Target, the molybdopterin synthase sulfur carrier subunit from Euryarchaeota: MVKVKLFANFREIAGVREVEIDARDVYELLNKLVVEFPKMRELVFEGDRVREYVNIMVNEDLVRGNKDLSPSDVVAIFPPVSGGK

Starting nanobody, numbered sequentially along the chain: QVQLVESGGGLVQAGGSLRLSCAASGRTDSIDAMAWFRQAPGKEREFVAAVRDYTIKIYADSVKGRFTISRDNAKNTVFLQMNSLKPEDTAVYYCAAAVRYINLLNPEEYEYWGQGTQVTVSS

Co-folded model of the target and the binder:
Amino acid sequence: MVKVKLFANFREIAGVREVEIDARDVYELLNKLVVEFPKMRELVFEGDRVREYVNIMVNEDLVRGNKDLSPSDVVAIFPPVSGGK
Amino acid sequence: QVQLVESGGGLVQAGGSLRLSCAASGRTDSIDAMAWFRQAPGKEREFVAAVRDYTIKIYADSVKGRFTISRDNAKNTVFLQMNSLKPEDTAVYYCAAAVRYINLLNPEEYEYWGQGTQVTVSS
């Protein structure tokens, strides 16, 4: 299972800092995450598309789009950086 | 119609390890999620760890990195491996199961409960 670290509003909605999810890629992981925590859906998705504003890192590398995952991977999910970035 | 039986509790010194087991019987094919909760004297029952199918595991922040929840599909058994135990881990540990989709952290939503197993961590 892939380790998922949750920050800011994601952590607050989940009630925990970290979860483990069985997912083959980032999009599968995000779908399972919002099924488990429905209040995250509007933060992560606009319709069927992942919002550009959600930041996703895999092993400290920022990811745009989908990426394959291995069980040893660590995914971090956080909102846009304050200060207009 | 699910019955849960915990085992593996006991007395252990700080820094030690214990492995709790929870065996489910009855209509186990309907189980969606299993979890561990604990209750120390004078405190409310608190979430420890949960697993839904094989899709997600959740740990309370206080046990993350020390405790591991796992499931044996063939035996309808869930385990809690507890490492680096601390005196504050002392509690009665309860196994819980849900046959519906629920909020995994909320004890009030679990339909089935075991009788509990005592874990005592001495300094």

The site spans the target's Val16–Asp22 stretch and the helix bearing Lys32, Val35 and Glu36. The binder's CDR2 pairs backbone to backbone with that stretch, and CDR3 reaches the helix and target Gly15. Framework residues Asp61 and Lys64 form salt bridges with target Arg17 and Glu18.

No experiment stands behind these structures or binding outcomes; all are predictions. Each mutant swaps binder residues in the template, the best design so far.

## Mutant 1

Lys57→Arg/Ile58→Pro/Tyr101→Glu changes residues that touch target Met1 and Glu20, Val16, Val19 and Phe37, and Val35 and Glu36, respectively. The variant is predicted to underperform the template by far. No reliable pose emerges; proline may distort the paired backbone, and glutamate may repel target Glu36.

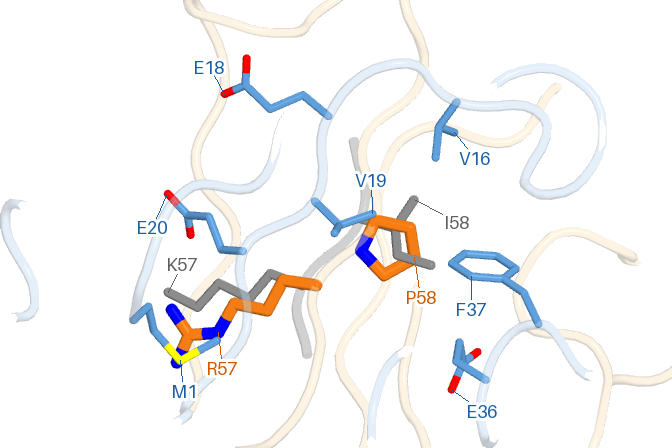
Lys57→Arg/Ile58→Pro near target Met1, Val19 and Glu20, with old side chains gray, new ones orange and target residues blue. These views use one predicted model apiece and draw its polar contacts as dashes; the text follows the consensus of the predictions, so the two can differ.

## Mutant 2

Leu104→Arg replaces a CDR3 side chain resting against target Glu36. The swap greatly weakens predicted binding. Arginine keeps that contact and adds a salt bridge, and binder residues 56, 58 and 105 gain packing, so the contacts do not explain the loss.

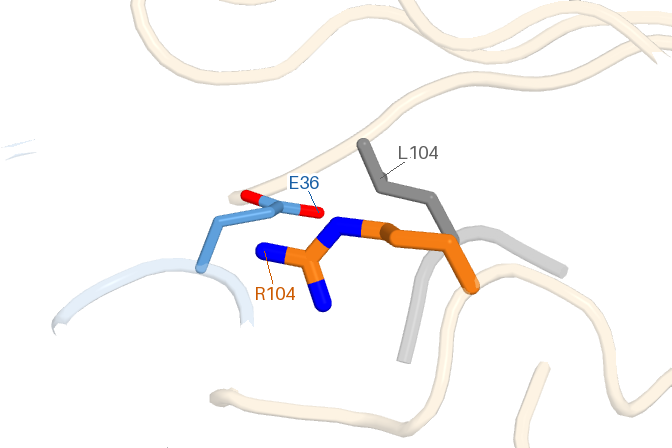
Leu104→Arg beside target Glu36.

## Mutant 3

In Tyr59→Phe/Tyr101→Trp/Leu105→Ile, Tyr59 only grazes the target, Tyr101 hydrogen-bonds to the backbone of target Val35 and Glu36, and Leu105 meets target Gly15. Together the swaps bring no real shift in predicted binding. Phe59 lies against target Glu20, Ile105 keeps Gly15, and Trp101 trades the hydrogen bonds for packing on Glu36 and Pro38, which may compensate.

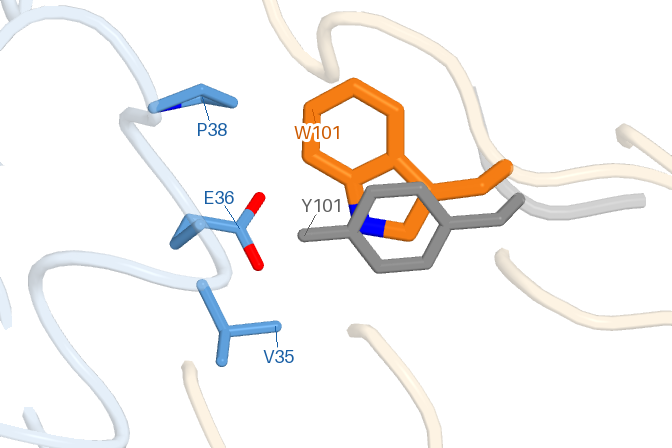
Tyr101→Trp with target Val35, Glu36 and Pro38.

## Mutant 4

Ile56→Arg/Ile58→Leu/Leu104→Asn alters both isoleucines covering target Val19, plus the leucine on target Glu36. Predicted binding is sharply diminished. The model cannot place the binder reliably, perhaps because arginine brings charge onto a hydrophobic patch.

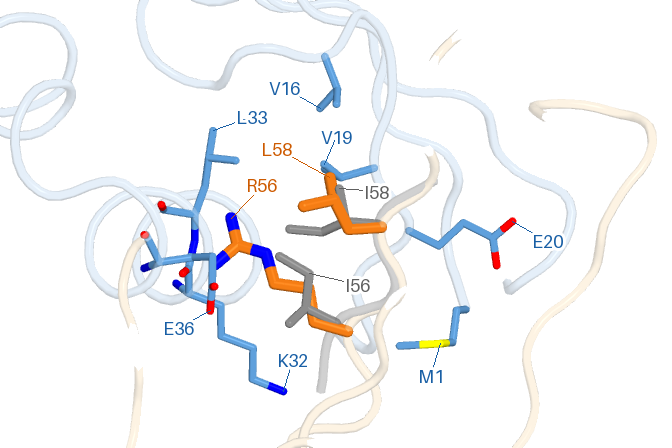
Ile56→Arg/Ile58→Leu laid onto the template's pose near target Val16, Val19 and Glu36.

## Mutant 5

Tyr54→Phe removes a hydroxyl from a residue that brushes target Met1 and Asp22. Modelled engagement persists about unchanged. Phenylalanine is just as peripheral, suggesting the hydroxyl adds little, though binder Thr55 loses its packing on target Lys32.

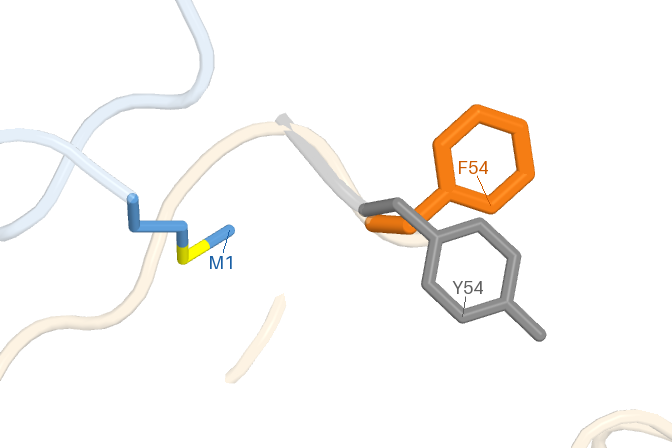
Tyr54→Phe near target Met1.

## Mutant 6

Thr55→Trp enlarges a residue that shares a backbone hydrogen bond with target Asp22 and leans on Lys32. The variant's predicted binding parallels the template's. Both contacts survive, so there appears to be room for bulk, but no reward.

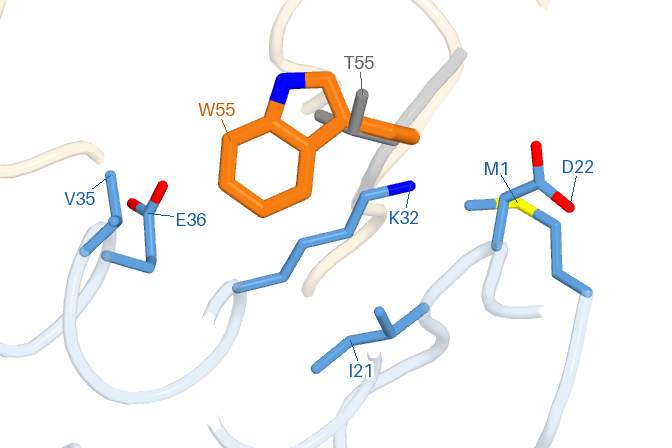
Thr55→Trp with target Asp22 and Lys32.

## Mutant 7

Ile56→Tyr/Ile58→Leu/Leu105→His changes the isoleucines over target Val16, Val19, Ile21 and Phe37, and the leucine at target Gly15. The combination severely weakens predicted binding. No dependable pose is found; the patch may need isoleucine's compact shape.

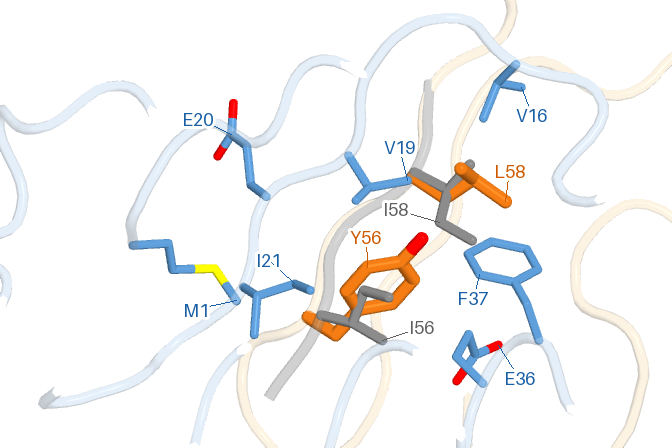
Ile56→Tyr/Ile58→Leu laid onto the template's pose near target Val16, Val19 and Ile21.

## Mutant 8

Thr55→Val/Ile58→Asn replaces the threonine paired with target Asp22 and the isoleucine on target Val16, Val19 and Phe37. The result is a steep decline in predicted binding, with no convincing pose. Since position 55 accepts even tryptophan, polar asparagine on the hydrophobic patch is the likelier cause.

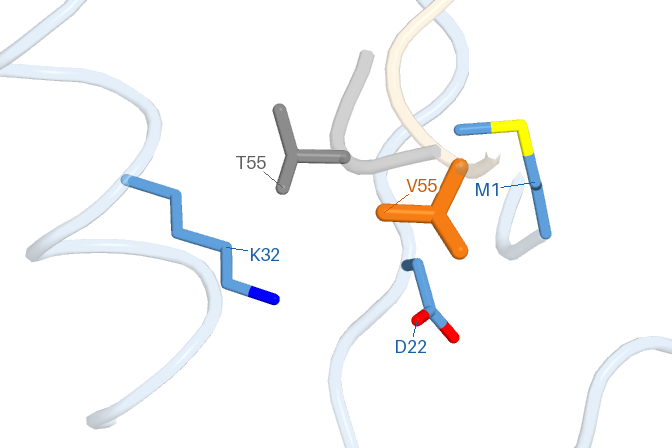
Thr55→Val laid onto the template's pose near target Asp22 and Lys32.

## Mutant 9

Ile56→Tyr/Tyr101→Phe puts a ring where isoleucine meets target Val19, Ile21 and Glu36, and removes the hydroxyl from the tyrosine at target Val35. Computed binding is much diminished, and the pose is uncertain. Crowding at 56 is plausible, since Trp101 was tolerated without the hydrogen bonds.

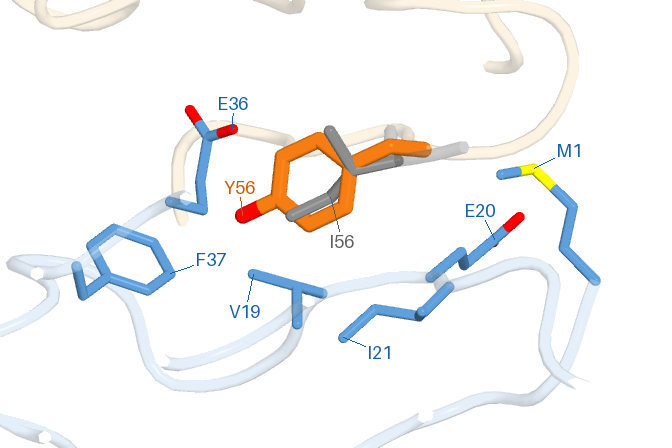
Ile56→Tyr laid onto the template's pose near target Val19, Ile21 and Glu36.

## Mutant 10

Tyr101→His shrinks the ring that lies on target Val35 and hydrogen-bonds to the backbone there and at Glu36. Predicted engagement intensifies, and this becomes the template. Histidine keeps the packing and hydrogen bond at Val35 but drops the Glu36 bond. A smaller polar ring may fit the helix better, though the contacts alone do not show why.

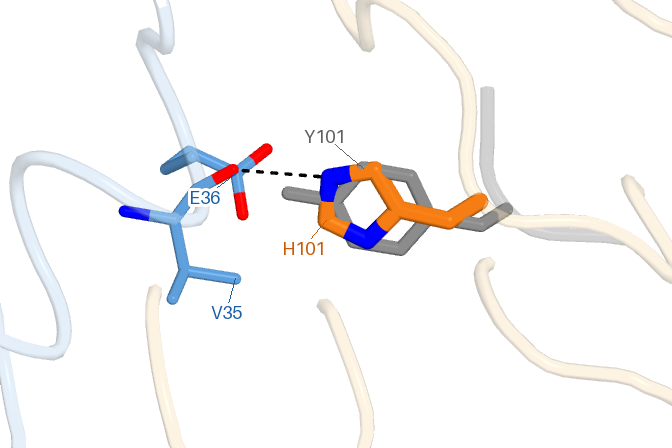
Tyr101→His beside target Val35 and Glu36.

## Mutant 11

Lys57→Gln/Ile58→Phe/Leu104→Phe changes the side chains on target Met1, the Val16/Val19/Phe37 patch and Glu36, respectively. The variant falls far short of the template in predicted binding. It has no trustworthy pose; two added rings may overfill the interface.

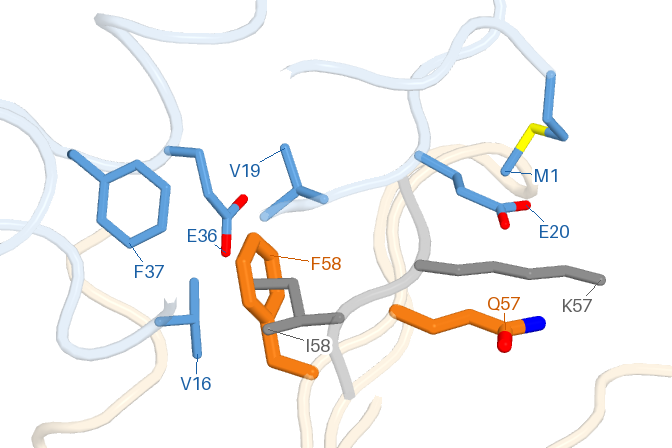
Lys57→Gln/Ile58→Phe near target Met1, Val16, Val19 and Phe37.

## Mutant 12

Lys57→Gly strips the side chain from a residue that rests on target Met1 and pairs with the Glu20 backbone. This greatly weakens predicted binding, leaving no reliable pose. Glycine cannot cover Met1, and its flexibility probably loosens the pairing.

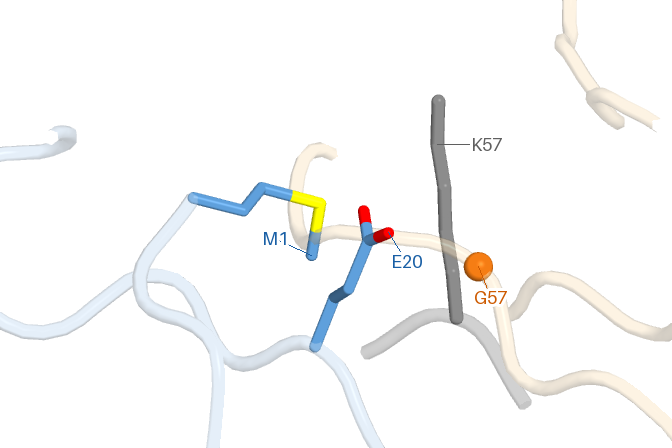
Lys57→Gly laid onto the template's pose near target Met1 and Glu20.

## Mutant 13

Arg52→Gly/Tyr54→Phe/Lys57→Glu changes the salt-bridge partner of target Glu36, a peripheral tyrosine and the lysine at target Met1 and Glu20. What follows is a large drop in predicted binding, without a credible pose. Phe54 was neutral alone, so suspicion falls on the lost bridge or the new acid near Glu20.

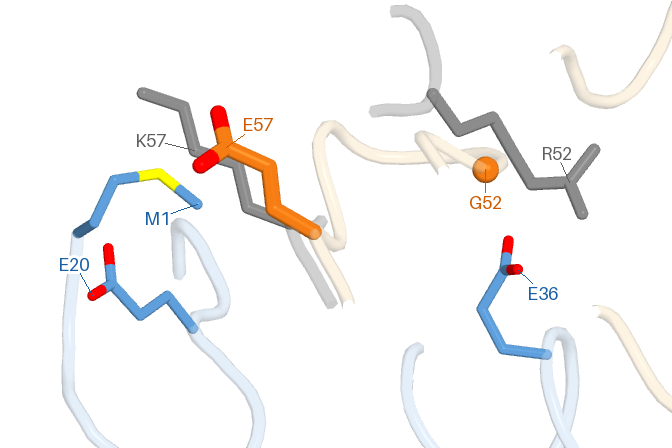
Arg52→Gly/Lys57→Glu near target Met1, Glu20 and Glu36.

## Mutant 14

Ile58→Asp puts an acid where isoleucine covers target Val16, Val19 and Phe37. Predicted binding is heavily diminished, and the binder finds no dependable pose. Burying a charge against these nonpolar residues is probably costly.

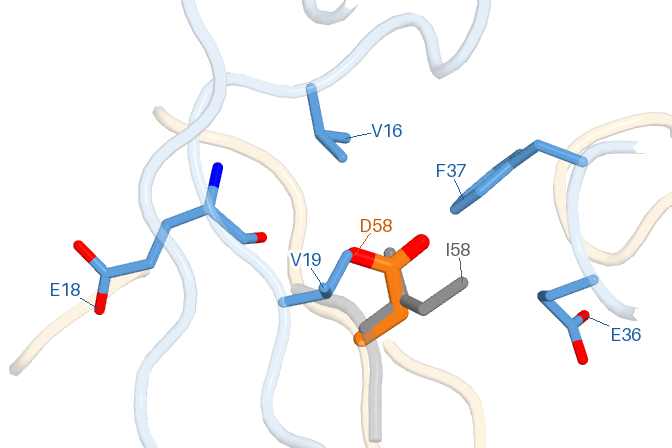
Ile58→Asp laid onto the template's pose near target Val16, Val19 and Phe37.

## Mutant 15

Ile56→Val/Lys57→Ile trims the residue now touching target Ile21 and Glu36, and makes the one on target Met1 hydrophobic. Modelled engagement strengthens, and both swaps enter the template. Ile57 keeps Met1 and the Glu20 backbone bond, while Val56 retains only Glu36. Binder Ile58 and Leu104 lose contact with target Phe37 and Glu36, respectively. Isoleucine's β-branching may favor the extended backbone at 57, but neither swap is tested alone.

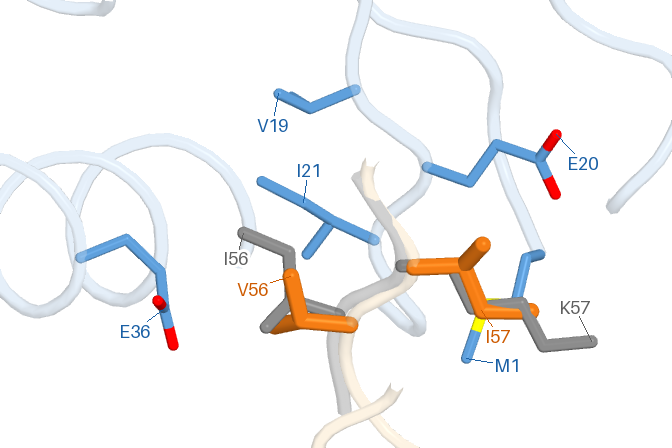
Ile56→Val/Lys57→Ile with target Met1, Glu20, Ile21 and Glu36.

## Mutant 16

Tyr54→Lys/Val56→Ile/Asn103→Pro changes the tyrosine skimming target Met1 and Asp22, the valine on target Glu36, and a CDR3 residue with no steady contact. The variant is predicted to outperform the template and replaces it. The Lys54 backbone hydrogen-bonds to target Lys32, and Ile56 reaches Val19, Ile21 and Glu36. Pro103 makes no lasting contact but may stiffen the loop. Any of the three could contribute.

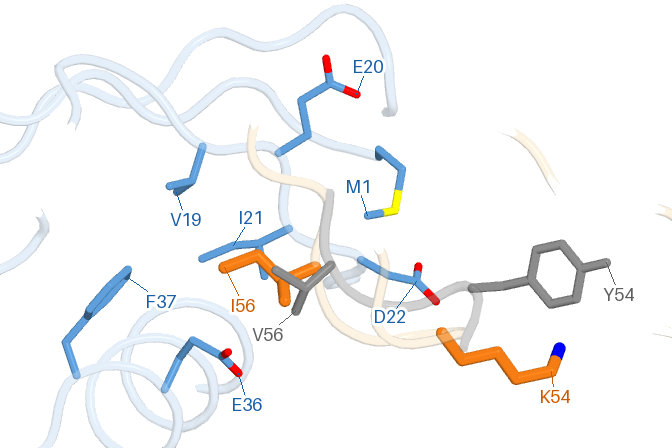
Tyr54→Lys/Val56→Ile near target Val19, Ile21, Asp22 and Glu36.

## Mutant 17

Lys54→Thr/Ile57→Lys/Pro103→Asp replaces the residue bonded to target Lys32, the isoleucine on target Met1 and the noncontacting proline. These swaps markedly weaken predicted binding. Thr54 loses the Lys32 bond, Lys57 keeps the position's contacts, Asp103 stays clear, and binder Ile58 regains target Phe37. The lost bond or a looser backbone may be responsible.

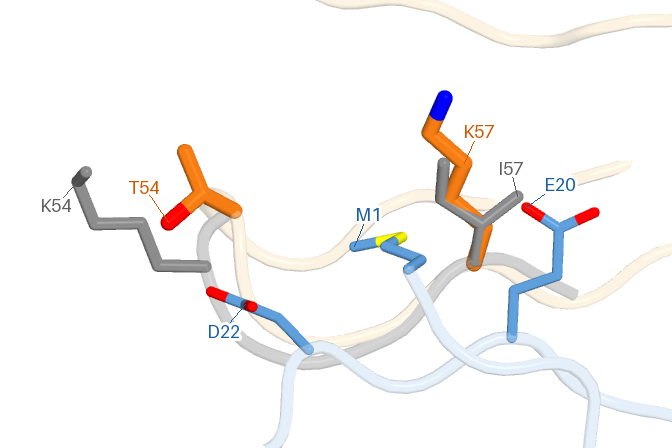
Lys54→Thr/Ile57→Lys near target Met1, Glu20 and Asp22.

## Mutant 18

Ile56→Leu moves the branch point of the side chain on target Val19, Ile21 and Glu36. This brings a large decline in predicted binding. Leucine misses Val19 and binder Lys54 loses its bond to target Lys32, although His101 gains packing on target Val35. Valine also missed Val19 in an improved design, so β-branching may matter more than that contact.

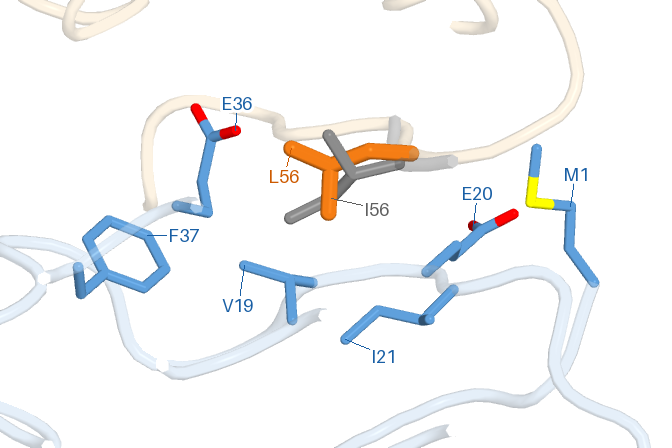
Ile56→Leu with target Val19, Ile21 and Glu36.

## What the target wants

Mutant 16 is the best design, carrying Tyr54→Lys/Lys57→Ile/Tyr101→His/Asn103→Pro. Its modelled interface is confident, and its predicted binding is far better than the starting nanobody's.

Final sequence: QVQLVESGGGLVQAGGSLRLSCAASGRTDSIDAMAWFRQAPGKEREFVAAVRDKTIIIYADSVKGRFTISRDNAKNTVFLQMNSLKPEDTAVYYCAAAVRHIPLLNPEEYEYWGQGTQVTVSS

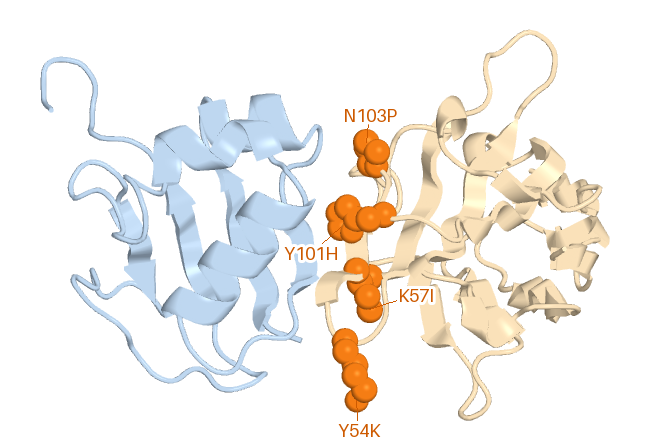
The final complex, with the target pale blue, the binder pale orange and side chains that differ from the start as orange spheres.

The predictions favor a CDR2 whose backbone pairs with target Glu20 and Asp22, with β-branched hydrophobic side chains at 56–58. Ile56 covers target Val19 and Ile21, Ile57 meets Met1, and Ile58 covers Val16 and Val19. Position 55 tolerates bulk. At the helix, they favor a small polar ring, His101, hydrogen-bonded to target Val35, and Leu104 against Glu36. Lys54 and Pro103 belong to the best design, but their separate contributions are unknown.

The final model also keeps salt bridges from binder Arg52, Asp61 and Lys64 to target Glu36, Arg17 and Glu18, none tested alone. The predictions disfavor glycine at 57, arginine at 104, and leucine or larger residues at 56. Every mutant that replaces Ile58 fares far worse, though only aspartate is tried by itself.